The target is L-rhamnose mutarotase from Alteromonadales.

Target sequence: MLKTHCLTLELNDDDELIALYEQYHQPGSVWPEVLVSIAGSGIEHMQIYRLGTLLVMVLQVNETFSFEAKALNDKNNPKVQEWERLMERFQKVASQDGETSKWQVMKPIFDLQNH

Starting minibinder: GLSLAEELAAILEELANIEGPSEREIAWLAYRMLRAIKRHRNASPEEVERARRVLEEGAERFAGNPQAQAAVEAVLANLDRRFGR

Folding the sequences together gives this model.
């Protein structure tokens, strides 16, 4: 049974940067080291959608996945860290932490299968 | 279609045929192996064990290339996590 998570992230409101962000995520452009990290972490499916500056990521994960384990493995992966620093160029940064915007897990509020 | 062991063996053979493979080439081949494991999520225990041996032998084959060996070992760990070894 796959578990679904939805996450959200805001992009900087710059049409050229948004276009370049999307180009990085096209077939042949995404770094294979990032793809290896995703594929090795228990993520069965990942899709990213955009509306204006808002991104929504839909994850479907198996029982081996945890957000904590993925974060730890990515922290220790220099190529993933390099990719994340590159992505910071496109992402709206919270003013206080100097940390890039992070994907925020959305709260599920309705699932038809529960009814 | 090919069995999981057959797919993994073919990918490992592609890696062995690259003279001095780049980090990126190794990562692409590792990604293909991870995708193969995902496609065969319903593999029998016997097939999983054959796949495991292919990866173990692959890791030994690449002892002279630490990056390739590490990639194969990571794929083996993924197989074990998915199938409960």
């Amino acid at each position: 049974m796959l578990k679904t998570h939805c996450l959200t992230l805001e992009l900087n409101d710059d049409d050229e940067l948004i276009a370049l962000y999307e180009q990085y995520h096209q077939p042949g452009s995404v770094w294979p080291e990032v793809l290896v990290s995703i594929a090795g972490s228990g993520i069965e499916h990942m899709q990213i959608y955009r509306l204006g500056t808002l991104l929504v990521m839909v994850l479907q994960v198996n029982e081996t996945f945890s957000f904590e384990a993925k974060a730890l493995n990515d922290k220790n992966n220099p190529k993933v860290q390099e990719w994340e620093r590159l992505m910071e160029r496109f992402q709206k940064v919270a003013s206080q932490d100097g940390e890039t915007s992070k994907w925020q897990v959305m709260k599920p509020i309705f699932d038809l299968q529960n009814h | 279609g090919l069995s999981l062991a057959e797919e993994l063996a073919a990918i490992l053979e592609e890696l062995a045929n690259i003279e001095g493979p780049s980090e990126r080439e190794i990562a692409w081949l590792a990604y293909r192996m991870l995708r193969a494991i995902k496609r065969h999520r319903n593999a029998s225990p016997e097939e999983v064990e054959r796949a495991r041996r292919v990866l173990e032998e692959g890791a030994e084959r690449f002892a002279g290339n630490p990056q390739a060996q590490a990639a194969v070992e990571a794929v083996l760990a993924n197989l074990d996590r998915r199938f409960g070894r």

Nothing here was measured: every structure and every effect on binding is a computed prediction.

## Mutant 1: A10R

Q: Which way does binding move with A10R?

A: Nowhere; it is predicted to stay flat. Position 10, in the binder's first helix, makes no lasting contact with the target as either alanine or arginine. The parent, meaning the best design so far, remains the starting sequence.

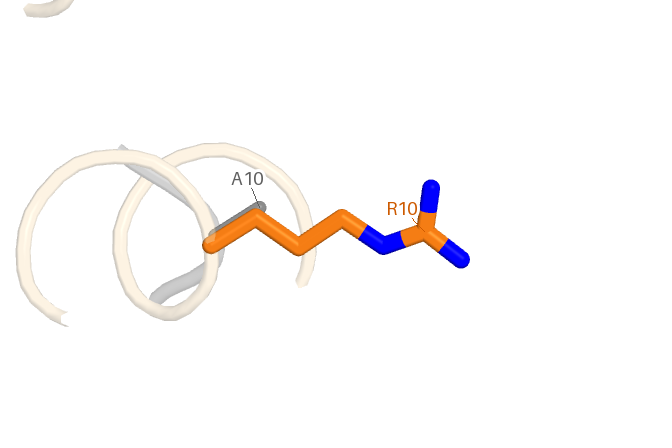
A10R, with the old side chain gray and the new one orange; target residues, blue in other close-ups, are too distant to draw. Each close-up shows one of several predicted models, with close polar atoms joined by dashes; some don't hold up in repeat predictions, and the text doesn't count them.

## Mutant 2: N78R

Q: What happens to binding if we introduce N78R?

A: Predicted binding falls sharply. The binder's N78, in helix 4, only grazes target A39 and G40. The mutant cannot be placed reliably on the target, perhaps because a long arginine has no room there.

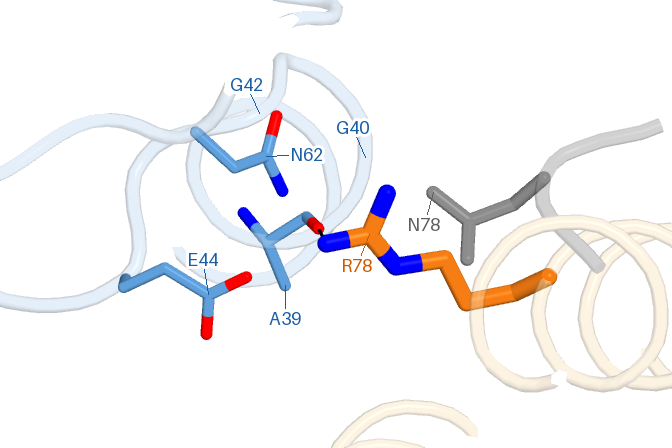
N78R beside target A39, G40, G42, E44 and N62.

## Mutant 3: A27M/R82W

Q: Is A27M/R82W worth making?

A: Probably not; binding is predicted to drop steeply. In the parent, A27 in helix 2 sits against target P32 and E33, while R82 in helix 4 forms a salt bridge with target E44. No convincing complex emerges for the mutant, and added bulk, lost charge pairing or both could be responsible.

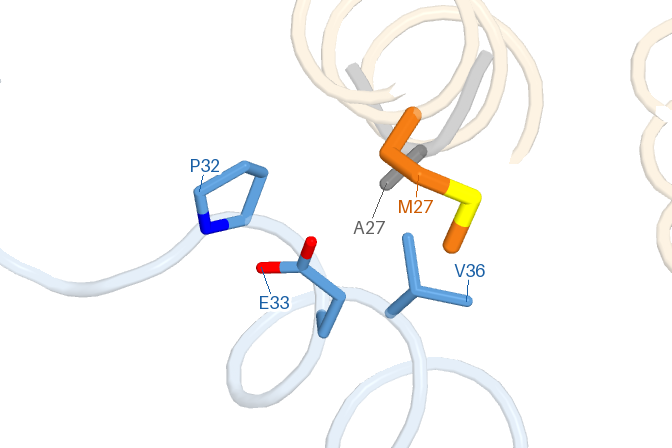
A27M with target P32, E33 and V36.

## Mutant 4: A27I

Q: Is A27I an upgrade?

A: No, it is a large predicted downgrade. This change alone leaves the binder without a dependable binding position. Branched isoleucine probably cannot fit where alanine meets target P32 and E33.

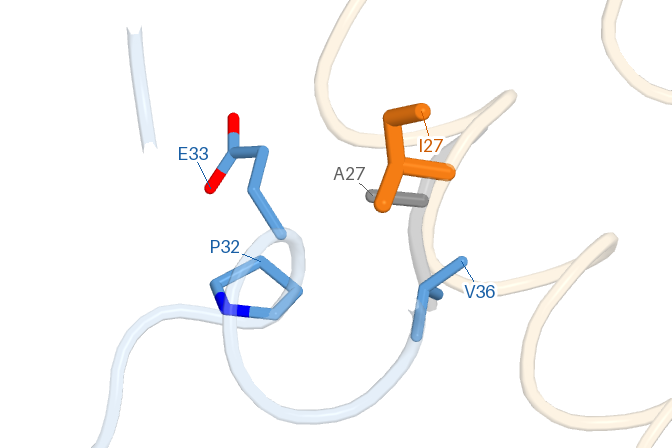
A27I near target P32, E33 and V36.

## Mutant 5: A27G/R82N

Q: How does A27G/R82N compare with the parent in affinity?

A: It is predicted to fall far short, and its placement is uncertain. Glycine removes the methyl group facing target P32 and E33 and tends to loosen helices, while asparagine lacks the charge that paired with target E44. The two effects cannot be separated here.

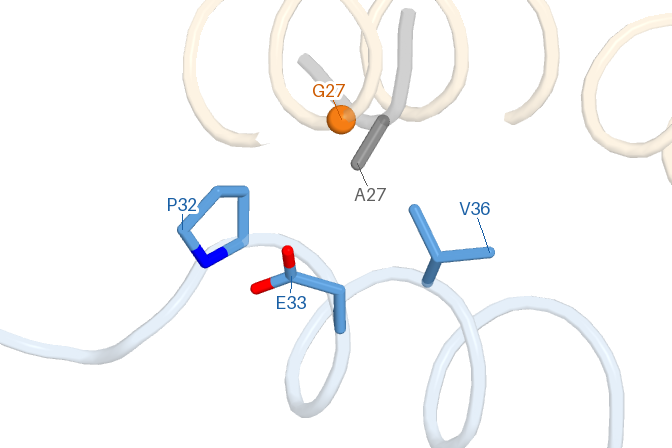
A27G alongside target P32, E33 and V36.

## Mutant 6: A30Q/E57R

Q: Does A30Q/E57R improve affinity?

A: Yes, predicted affinity improves. In binder helix 2, A30 only brushes target V36, whereas the longer Q30 rests against it. Position 57, in binder helix 3, has no steady contact before or after. The added packing is a plausible cause, though neither change is tested alone. Both go into the new parent.

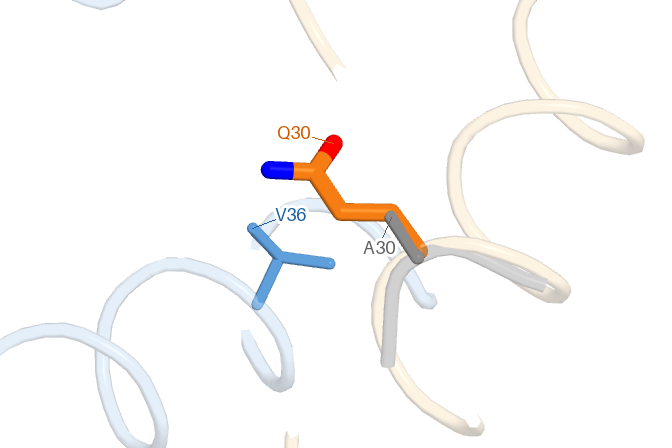
A30Q next to target V36.

## Mutant 7: R35M/R53E

Q: Which way does binding move with R35M/R53E?

A: Upward, the prediction says. The binder's R35, in helix 2, has no stable partner, while M35 offers a light hydrophobic touch to target A39. Position 53, in binder helix 3, stays out of contact. So small a difference does not clearly explain the gain, but both changes carry forward.

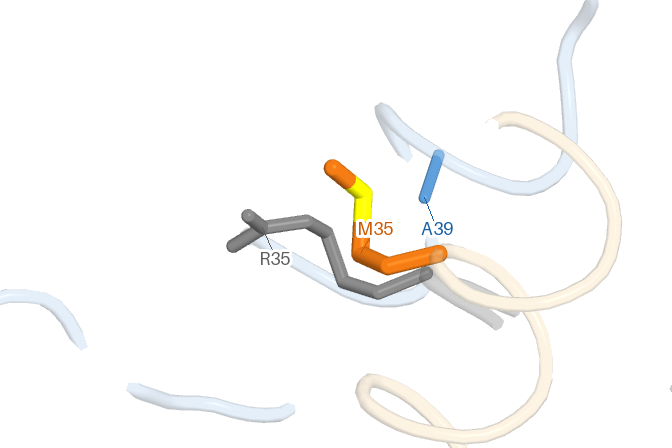
R35M beside target A39.

## Mutant 8: R81H

Q: Suppose we introduce R81H. What happens to binding?

A: It is expected to decrease, so the parent stays. The binder's R81, in helix 4, hydrogen-bonds to the backbone of target G40. Histidine leans on target T64 instead, apparently a poor trade for this side chain.

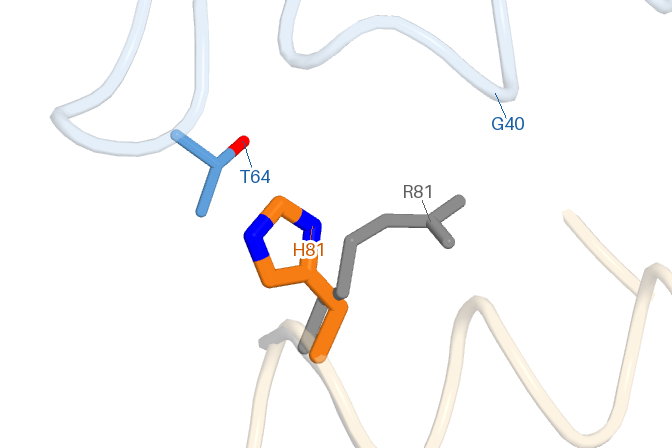
R81H with target G40 and T64.

## Mutant 9: A27M

Q: Is A27M worth trying by itself?

A: Probably not; a large loss of binding is predicted. Even with the binder's R82 intact, no reliable complex forms. Methionine, like isoleucine, seems too big for alanine's spot against target P32 and E33.

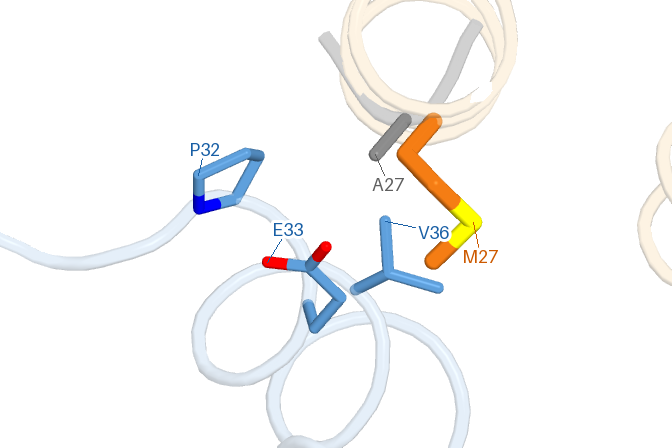
A27M near target P32, E33 and V36.

## Mutant 10: R24V/R82N

Q: Is R24V/R82N an upgrade?

A: No, it is a predicted downgrade. The binder's R24, in helix 2, lies against target W31 and P32 and forms a salt bridge with E33, despite the target's positive K79 nearby. Valine only skims P32 and E33. Meanwhile, binder N82 gives up the bridge to target E44 for a faint touch on N62. Either lost charge pair could matter.

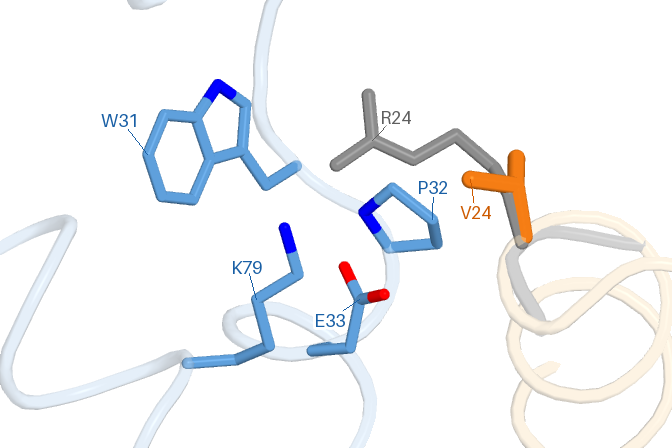
R24V with target W31, P32, E33 and K79.

## Mutant 11: W28K/K38Q

Q: How does W28K/K38Q measure up to the parent?

A: It falls short in predicted affinity. In binder helix 2, W28 covers target P32 and L35, but lysine keeps only P32. Further along, Q38 still lies against target E44, though its backbone hydrogen bond moves from E44 to target I43.

Elsewhere, binder L34 gains target G40, binder R41 pairs with target E44, and binder Y31 loses target V36. Reduced hydrophobic packing may explain the decline.

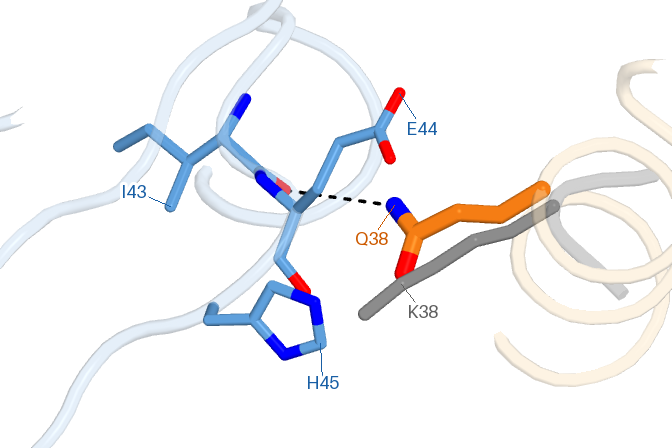
K38Q beside target I43, E44 and H45.

## Mutant 12: Q30E

Q: Can Q30E raise affinity?

A: No, computed affinity holds steady. The similarly shaped glutamate still meets target V36, suggesting that reach matters more than charge here. Binder N78 gains a hydrogen bond to the target's G40 backbone without evident benefit, and the parent keeps Q30.

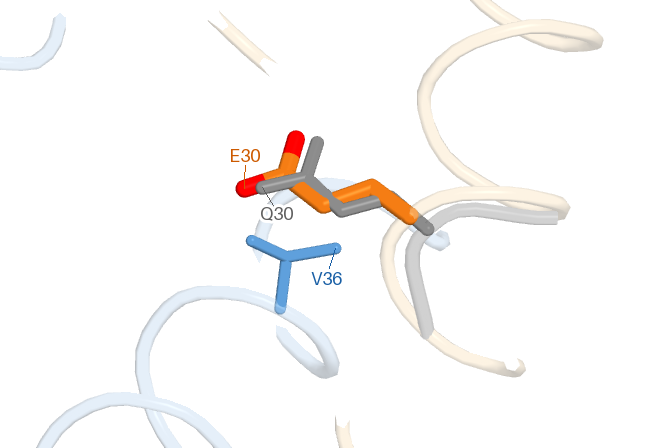
Q30E next to target V36.

## Mutant 13: Y31F/R81I

Q: Where does binding go with Y31F/R81I?

A: It stays about level in the prediction, so the parent is unchanged. In binder helix 2, F31 keeps tyrosine's contacts with target L35 and A39 but loses V36. Binder I81 exchanges the hydrogen bond to target G40 for packing against T64, and binder R24 loses target W31. Histidine made the same exchange and fared worse, so greasy isoleucine may suit T64 better, or F31 may compensate.

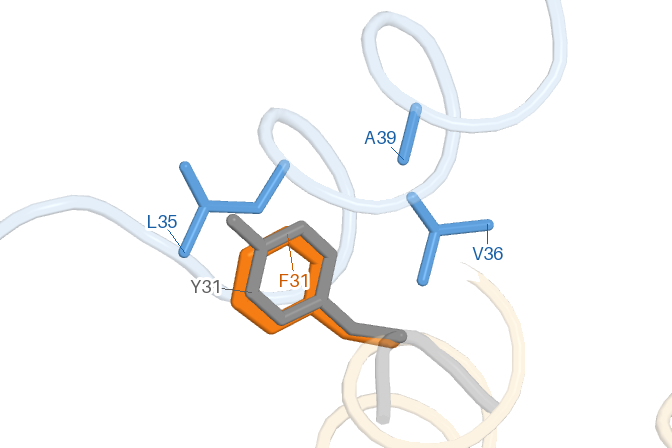
Y31F with target L35, V36 and A39.

## Mutant 14: K38I

Q: What happens to binding once K38I goes in?

A: Predicted binding increases greatly, making this the new parent. Isoleucine gives up lysine's hydrogen bond to the target's E44 backbone but packs against both A39 and E44. Binder L34 and N78 now engage target G40, binder R41 forms a salt bridge with target E44, and binder Y31 loses target V36.

Those surrounding shifts also appear in mutants that do not improve, so isoleucine's own hydrophobic packing probably matters.

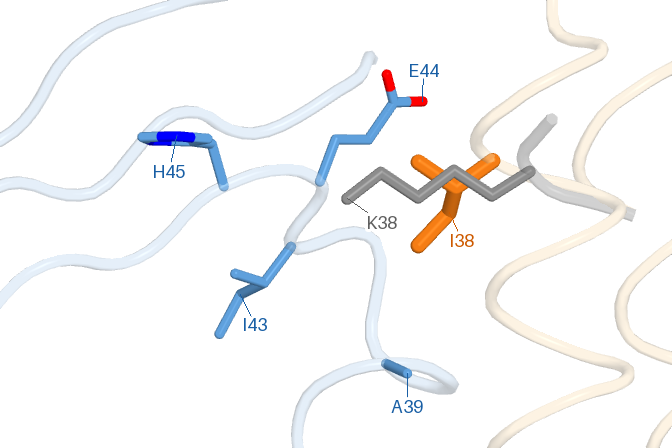
K38I among target A39, I43, E44 and H45.

## Mutant 15: W28F/M35T

Q: Is W28F/M35T worth it?

A: Not for binding; little change is expected, and the parent stays. Binder F28 keeps target P32 but loses L35, while binder T35 grazes target A39 just as methionine does. Lysine at binder position 28 loses the same contact in a poorer mutant, hinting that an aromatic ring matters more than reaching target L35.

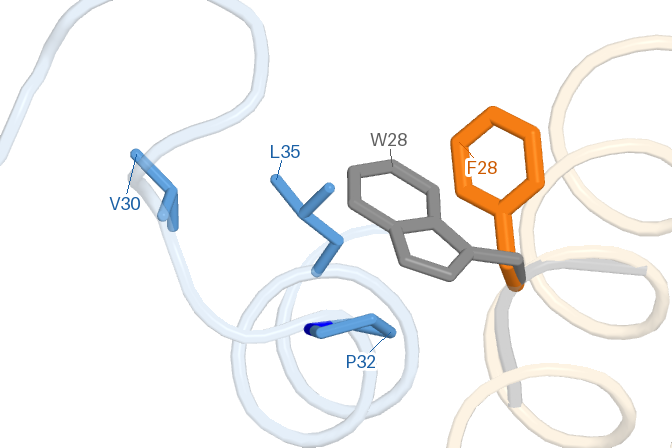
W28F near target V30, P32 and L35.

## Mutant 16: L34P

Q: Would L34P be an upgrade?

A: No, it is modelled as a severe downgrade. The binder's L34 nestles against target V36, A39 and G40, and with proline there is no trustworthy bound structure. Proline probably both removes that packing and disrupts helix 2, since it cannot donate a backbone hydrogen bond.

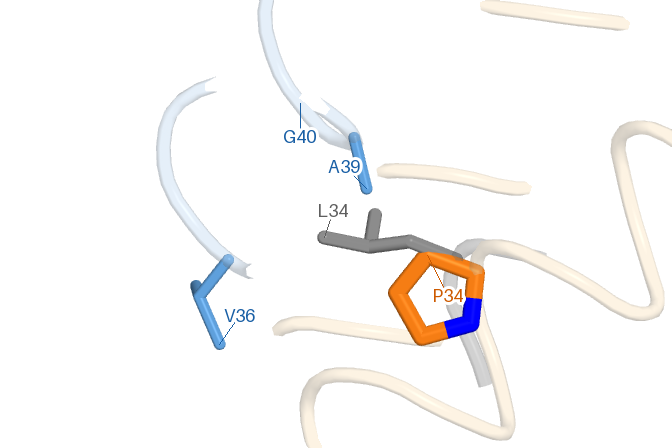
L34P beside target V36, A39 and G40.

## Mutant 17: Y31I/R41N

Q: How does Y31I/R41N compare with the parent?

A: Its predicted affinity falls far short. Binder Y31 contacts target L35 and A39, whereas isoleucine meets P32, L35 and V36. In a binder loop, N41 hardly reaches target E44, so that salt bridge disappears. Binder R24 also loses its packing with target P32, as does binder A27 with target E33. The missing ring, the missing charge or both may be to blame.

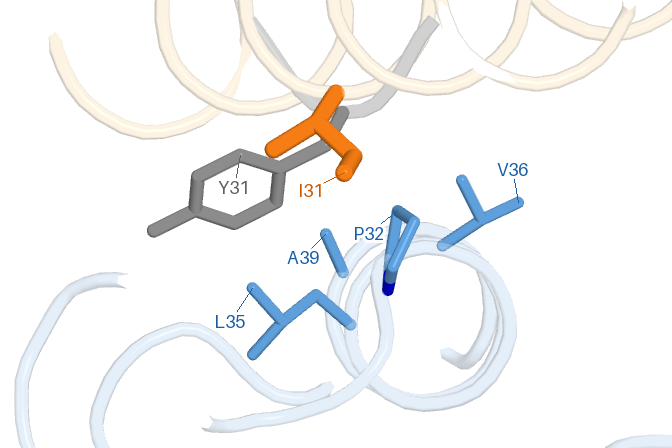
Y31I with target P32, L35, V36 and A39.

## What this target wants

The best design is mutant 14, which carries A30Q/R35M/K38I/R53E/E57R. It is predicted to bind far better than the start, with a confidently modelled interface.

Final sequence: GLSLAEELAAILEELANIEGPSEREIAWLQYRMLMAIIRHRNASPEEVERAREVLERGAERFAGNPQAQAAVEAVLANLDRRFGR

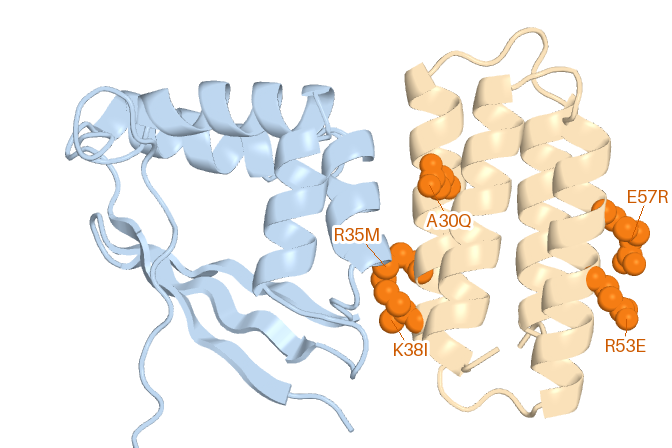
The final complex, with the target pale blue, the binder pale orange and the side chains that differ from the start as orange spheres.

The predictions favor an unbroken binder helix 2 laid along target P32, L35, V36 and A39. On that helix, they favor alanine at 27, aromatic rings at 28 and 31, leucine at 34 and, in the clearest single gain, isoleucine at 38. Glutamine or glutamate at binder position 30 reaches target V36 about equally well.

Around this core, the favored binder has R24 against target P32, R41 and R82 paired with target E44, and N78 hydrogen-bonded to the target's G40 backbone. The evidence for these arginines and for the rings comes from paired changes, so it is less certain.

The predictions argue against bulk at binder position 27, proline at 34, arginine at 78 and histidine at 81, and for caution in removing the positive charges that pair with target E44.